Designing a minibinder against a Nakamurella SigE family sigma factor

The surface this binder covers is mostly helical and rich in arginine, with a patch of tyrosine, threonine and alanine and a short loop. It belongs to a SigE family RNA polymerase sigma factor from Nakamurella, and the sequence shown may be just one domain. The binder is a helical protein of 74 residues. Every structure and binding change here is a computed prediction, unconfirmed by measurement.

Target: MVVIEAGTDLEQLYQDSFHTLLRLAVLLTGDRGAAEDAVQDAFVGFWRRVEALDNPQAAKGYLRTAVVNNSRSVLRRRRTATQHLRELRQPDPPGADSALLADAHDEELRLAVGRLPRRQREVVVLRYWSELSLAEVAETLGVSVGTVKSSASRALDTLEQSLGGTR

Starting binder: SLEQKAKDLLKAAFSKKDDEAYDAFWDVLDEMEDSDDPDVRAAGRILNDMQFDAVVDGSFGSMDADELFDRYFR

This is the structural model for those sequences.
Amino acid sequence: MVVIEAGTDLEQLYQDSFHTLLRLAVLLTGDRGAAEDAVQDAFVGFWRRVEALDNPQAAKGYLRTAVVNNSRSVLRRRRTATQHLRELRQPDPPGADSALLADAHDEELRLAVGRLPRRQREVVVLRYWSELSLAEVAETLGVSVGTVKSSASRALDTLEQSLGGTR
Amino acid sequence: SLEQKAKDLLKAAFSKKDDEAYDAFWDVLDEMEDSDDPDVRAAGRILNDMQFDAVVDGSFGSMDADELFDRYFR
């Protein structure tokens, strides 16, 4: 019933948002497989939230917050699995993320971003790769704009020292 | 207990807009999900859902945290 029309809207939302959400998740998790899990779980959760289907802007906001939330959970599961010598490889295969991060400078930057504390990493990725305003980042993370500004400043200082002045 | 510590931090995070308490909440939540006690792990998942719903619904900062804890934990 509603599923037929919701399924069409969901498919279009998926096609419009998937690449952007996957890039966000790859930057937050550092791994294509973990990122795909985070994005899949976000869409599953979104399906269960009927009101979001009728408002594309609310849907995109929901999906960003869900991807961030799921990335935290997937990283935890991967950390626990690494303690048990999981088969997930330390270096991803060459090219796994290359379409999303185009060159060697992007790889070095991606690794440096991955080493940031959780809030700083999330803020810098949302602000500069997802190109959200400070207010939009604050809404996505559920924190104050002041916290977003200070976290971004600290993250950029750390990245500058790691990469020799790259912004 | 870890559960009570996490509830106290989440209450501070949302009721007082205490972003440092929110950061600490995430660390406690990670510890809860690593617990050997399945009831502690389940509580962690419930608290994760609760904070997520609060963020996406935009009800951050105006929560009656005790009432919400009762709703989510039954």

Each round mutates the best design so far and is compared with it. Target residues are labelled as such, and all others are the binder's.

1. Q: D19N+W26Y alters helix 2. D19 hydrogen-bonds to target R119, S144 and T147 and rests against target V143, while W26 lies on target R72 and R118. True or false: predicted binding changes very little.

A: False; it deteriorates sharply. No reliable pose emerges. Losing the aspartate's charge or shrinking the ring could be responsible, and the starting design stays.

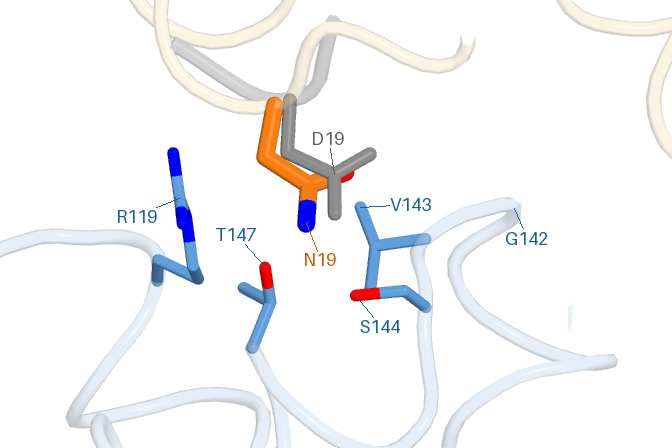
D19N, overlaid on the earlier pose, near target R119, S144 and T147, with the old side chain gray, the new one orange and target residues blue. The close-ups each come from a single predicted structure, whose polar contacts are dashed; the text counts only contacts that most of the models share.

2. Q: D19M+D53E changes D19 and, in helix 3, the salt-bridge partner of target R49. Does it make the binder stickier in the model?

A: No, far less sticky, with no dependable placement. Glutamate keeps its charge, whereas methionine cannot reproduce aspartate's side-chain hydrogen bonds, so D19M is the likelier cause.

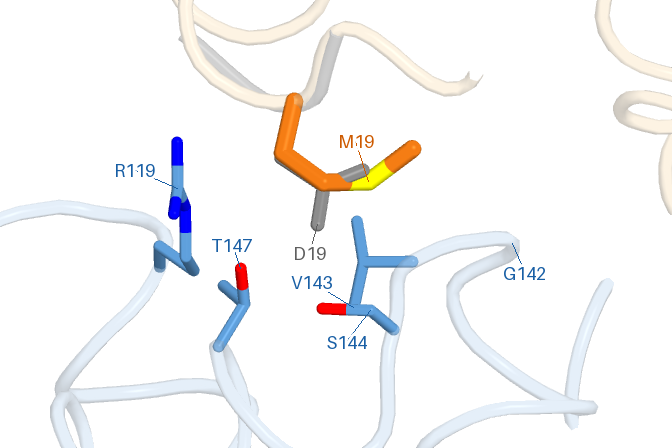
D19M, overlaid on the earlier pose, beside target R119, S144 and T147.

3. Q: D19Q+Y22H+D23E changes D19 along with Y22, which leans on target V143, and D23, which pairs with target R119. Would this count as affinity maturation in the prediction?

A: No, predicted affinity erodes greatly, and the pose is uncertain. Position 19 may need a short, charged side chain, though the other mutations could contribute.

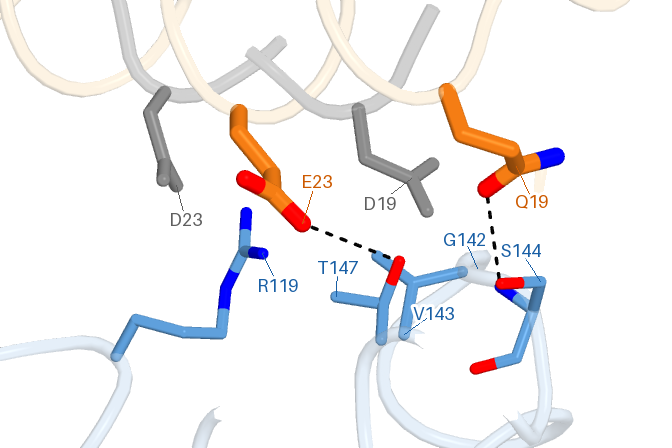
D19Q and D23E with target R119, V143, S144 and T147.

4. Q: In D23E+D30E+D49E, D23 starts out paired with target R119, and D30 with target R76, R79 and R118. Binder D49, in helix 3, has no lasting contact. Would the model prefer this variant for engaging the target?

A: Yes, it is predicted to bind better, and all three mutations carry forward. E23 bridges both target R118 and R119. E30 rests on target R76 and keeps only the bridge to target R79, while E49 makes no lasting contact. Longer acids may share out the arginines more comfortably, but no mutation is tested alone.

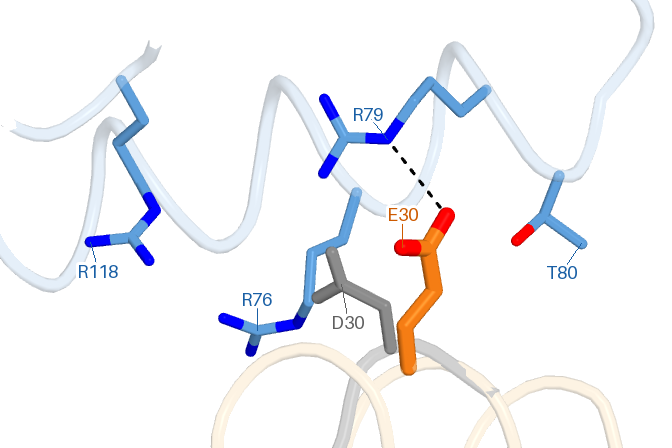
D30E among target R76, R79, T80 and R118.

5. Q: D19G+D34S+D57Q replaces the hydrogen-bonding D19, along with D34, now just grazing target T80, and D57, paired with target R49. Is this a stronger predicted binder?

A: No, weaker. The binder adopts a different pose, and none of the new residues keeps a steady contact. Removing acids that help position it plausibly lets it shift.

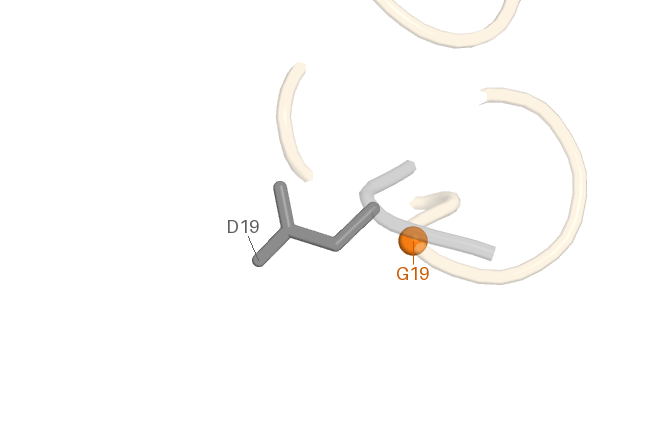
D19G, with the old binder overlaid on the new pose and no target residue near enough to draw.

6. Q: E33S+F52L changes E33, which bridges to target R76, and F52, whose ring in helix 3 sits against target Y62, T65, A66 and N69. Is it estimated to strengthen, weaken or preserve binding?

A: It weakens binding greatly, by this estimate. S33 hydrogen-bonds to target R76, and L52 misses target N69. Y22 gains contact with target G142, but E30 and D57 lose their salt bridges and V56 leaves target T65. A smaller side chain at 52 may seat helix 3 poorly, compounding the lost charge at 33.

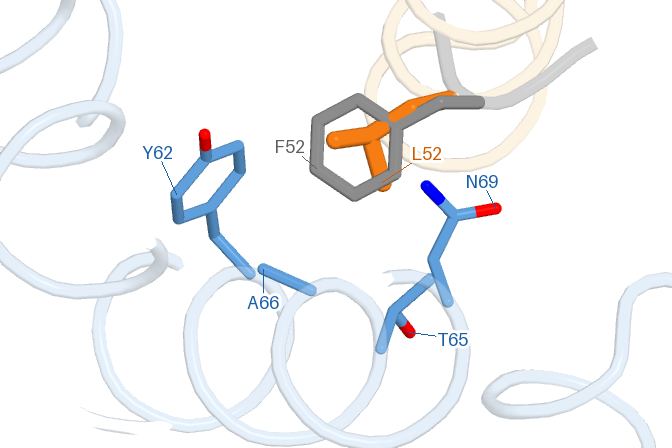
F52L against target Y62, T65, A66 and N69.

7. Q: E30D+E33D+V55I shortens the acids facing target R79 and R76 and enlarges V55, which touches target T65 and G142. True or false: modelled binding hardly changes.

A: False; it deteriorates. D30 bridges target R76 and R118 instead of target R79, D33 still pairs with target R76, and N48 gains a hydrogen bond to target S73. I55 loses target T65. With salt bridges still plentiful, their geometry or the fit at 55 may be what matters.

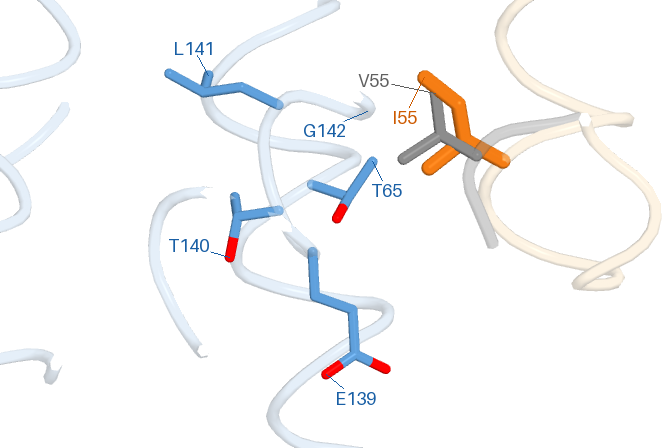
V55I near target T65 and G142.

8. Q: D34Y+F52L+V55T changes the slight contact with target T80 and two hydrophobic residues that meet around target T65. Is the binder expected to be stickier?

A: No, much less sticky. Y34 rests on and hydrogen-bonds to target T80, and N48 bonds to target N69. However, L52 loses target Y62, T55 loses target G142, and D19 no longer packs against target T147. The added polar contacts apparently cannot offset poorer hydrophobic packing.

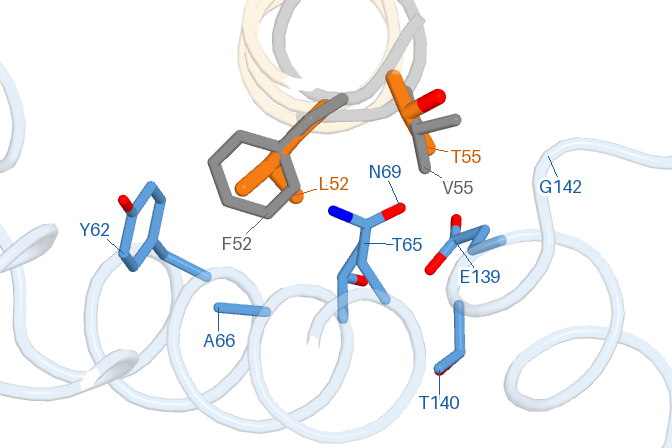
F52L and V55T with target Y62, T65, A66, N69 and G142.

9. Q: D34N+F52V neutralizes the acid near target T80 and replaces the ring lying between target Y62 and N69. Does the prediction make this an affinity-maturing change?

A: No, predicted affinity falls steeply, and no convincing pose is found. Valine is probably too small to span the patch that phenylalanine covers.

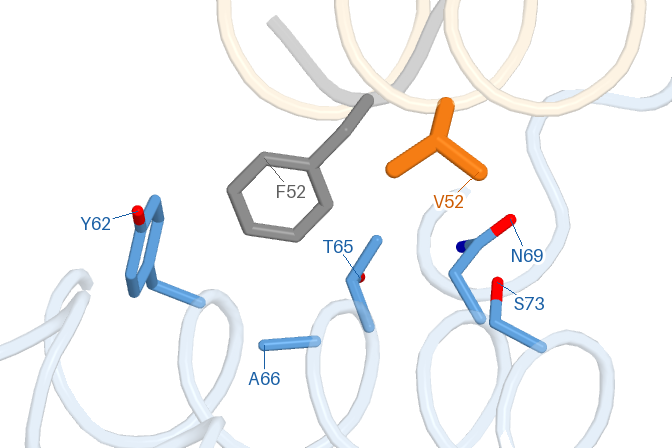
F52V facing target Y62, T65, A66 and N69.

10. Q: K16E+D34A reverses a charge in helix 1, where K16 has no steady target contact, and trims D34, which brushes target T80. Would this variant be preferred in the model?

A: Yes, its predicted binding is better, and both mutations are kept. E16 makes no steady contact, A34 still skims target T80, and E30 now also packs against target R79. These contacts explain little. Glutamate may suit the positive surface at a distance, and alanine may steady helix 2.

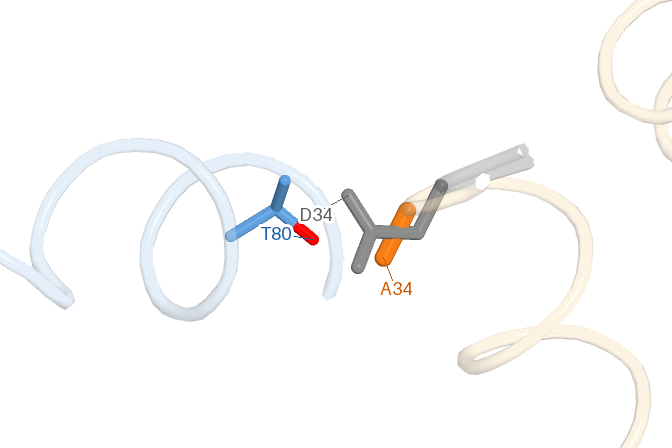
D34A beside target T80.

11. Q: E30N+F52H changes E30, which lies along target R76 and R79 and pairs with the latter, and F52, on the patch around target Y62. Is the variant computed to be a stronger binder?

A: No, far weaker. N30 touches only target R76, and H52 only target A66 and N69. W26 loses a contact it has acquired with target R76, and D53 loses its bridge to target R49. Both the missing charge and the smaller, more polar ring are plausible causes.

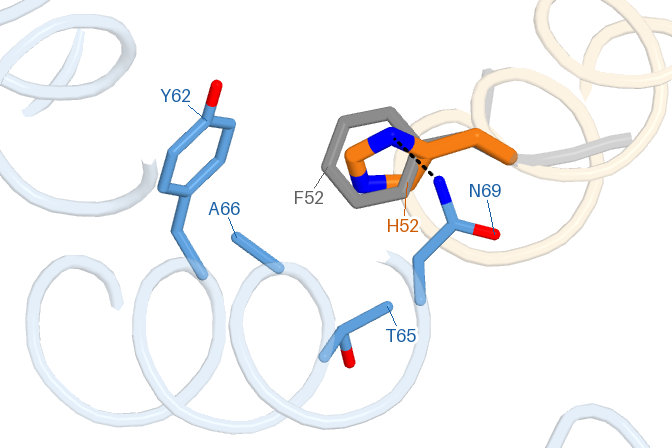
F52H near target Y62, T65, A66 and N69.

12. Q: Y22L+W26F replaces the tyrosine on target V143 and the tryptophan spanning target R72, R76 and R118. What is the best estimate: binding strengthened, weakened or preserved?

A: Weakened, by this estimate. L22 only grazes target L141, G142 and V143, and F26 keeps target R72 and R118 but not R76. Broad aromatic faces lie well against arginines, so tryptophan's extra area may count.

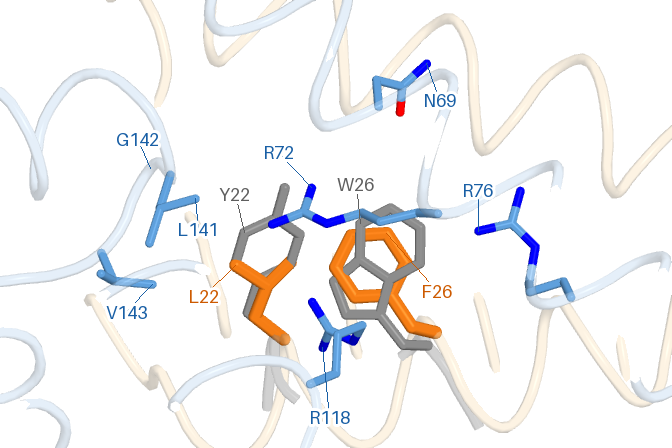
W26F and Y22L with target R72, R76, R118 and V143.

13. Q: W26Y+N48L+V56F changes W26 among the target's arginines, N48, which lightly touches target N69, S73 and R76, and V56, which sits on target Y62 and T65. True or false: predicted binding stays about the same.

A: False; it deteriorates badly, leaving no trustworthy pose. W26Y also features in round 1, which casts suspicion on it, though phenylalanine at 56 could crowd helix 3.

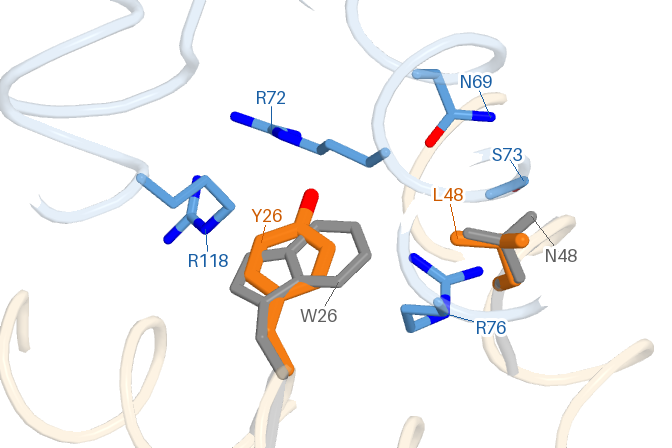
W26Y and N48L, overlaid on the earlier pose, near target N69, R72, R76 and R118.

14. Q: W26F+Q51S+D57L alters the ring on target R72, R76 and R118, a hydrogen bond to target N69, and a salt bridge to target R49. Does it make the modelled binder stickier?

A: No, less sticky. F26 again misses target R76, and S51 and L57 have no steady partners. New hydrogen bonds from N48 to target R76 and from S59 to the backbone of target E139 seem insufficient to compensate.

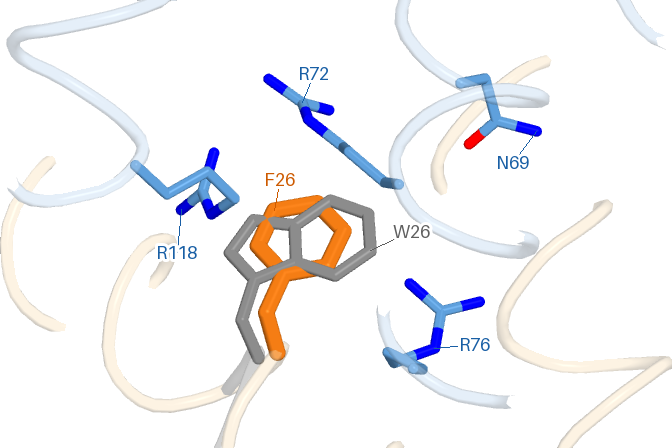
W26F among target N69, R72, R76 and R118.

15. Q: F14L+E23R+W26L changes F14 in helix 1, which brushes target G142, as well as E23, paired with target R118 and R119, and the neighboring W26. Is this expected to mature affinity?

A: No, expected affinity erodes severely, and the binder cannot be placed reliably. Arginine at 23 would face like charges, while leucine at 26 offers no flat ring, so either could be costly.

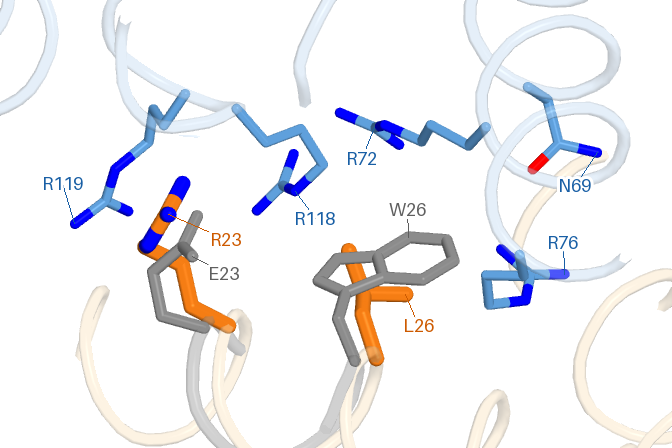
W26L and E23R, overlaid on the earlier pose, by target R72, R76, R118 and R119.

16. Q: F14Y+L29I+N48G changes L29, which rests on target R76 from helix 2, and the light contacts of F14 with target G142 and N48 with target N69, S73 and R76. Would the prediction favor this variant?

A: No, the best design so far is predicted to bind much better, and the variant has no clear pose. The modest original contacts do not explain this. Glycine and branched isoleucine may unsettle their helices.

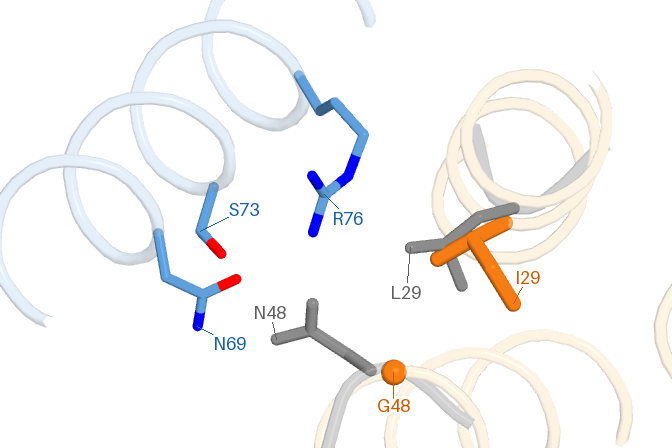
N48G and L29I, overlaid on the earlier pose, near target N69, S73 and R76.

17. Q: Y22F+L29A removes the hydroxyl from the ring on target V143 and shortens the leucine on target R76. Is this a stronger binder, as computed?

A: No, much weaker, with an unresolved pose. Y22 shows no hydrogen bond to the target, so lost packing at 29 is a reasonable suspect, although the hydroxyl may matter in some other way.

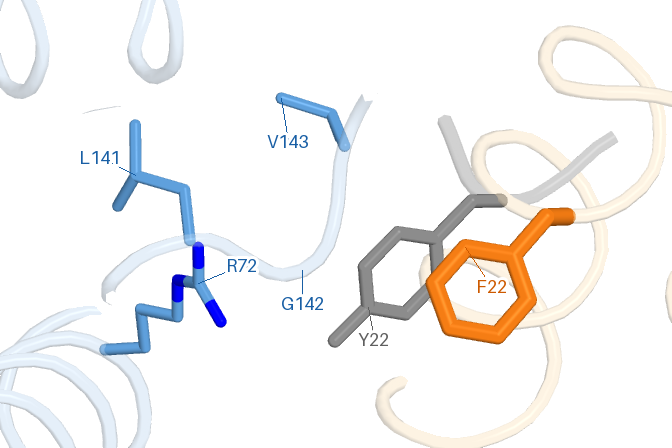
Y22F, overlaid on the earlier pose, beside target R72, L141, G142 and V143.

18. Q: F14R+L29Y+D53I changes the residues that graze target G142, lean on target R76 and pair with target R49, respectively. Does the estimate have binding strengthened, weakened or preserved?

A: Greatly weakened, by this estimate, and no pose is credible. The variant adds positive charge and removes an acid against an arginine-rich surface, and tyrosine may fit poorly where leucine sits.

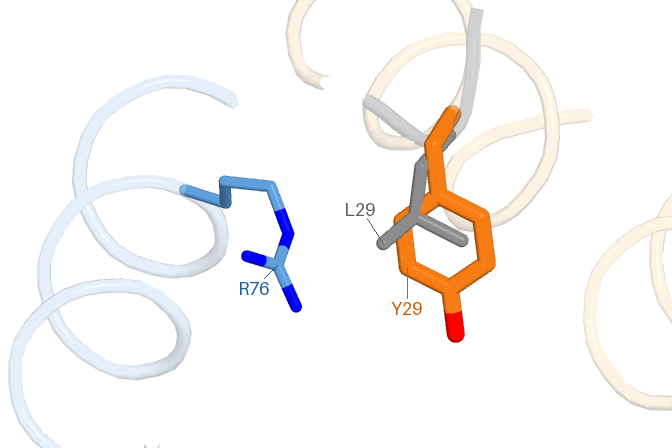
L29Y, overlaid on the earlier pose, next to target R76.

The best design overall comes from round 10 and carries K16E+D23E+D30E+D34A+D49E. It is predicted to bind far better than the start, with a confidently modelled interface.

Final binder: SLEQKAKDLLKAAFSEKDDEAYEAFWDVLEEMEASDDPDVRAAGRILNEMQFDAVVDGSFGSMDADELFDRYFR

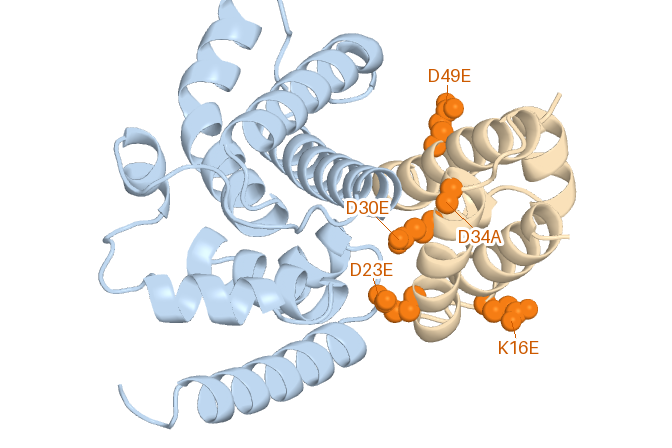
The final complex, with the target pale blue, the binder pale orange and side chains that differ from the start as orange spheres.

What does this target want? Because mutations always come in groups, the advice for each position is an inference. Along helix 2, the predictions favor aspartate at 19 for hydrogen bonds to target R119, S144 and T147, and glutamates at 23, 30 and 33 for target R118, R119, R79 and R76. Between these acids they favor tyrosine at 22 on target V143, tryptophan at 26 across target R72, R76 and R118, and leucine at 29 on target R76.

In helix 3, they favor phenylalanine at 52 on target Y62, T65, A66 and N69, supported by valines at 55 and 56. Glutamine at 51 reaches target N69, and aspartates at 53 and 57 pair with target R49. At the edges, glutamate at 16 and 49 and alanine at 34 are accepted.

The predictions disfavor replacing D19, shrinking W26 or F52, disturbing L29, removing the acids that pair with arginines, and adding positive charge near this surface. Extra peripheral hydrogen bonds do not appear to make up for those losses.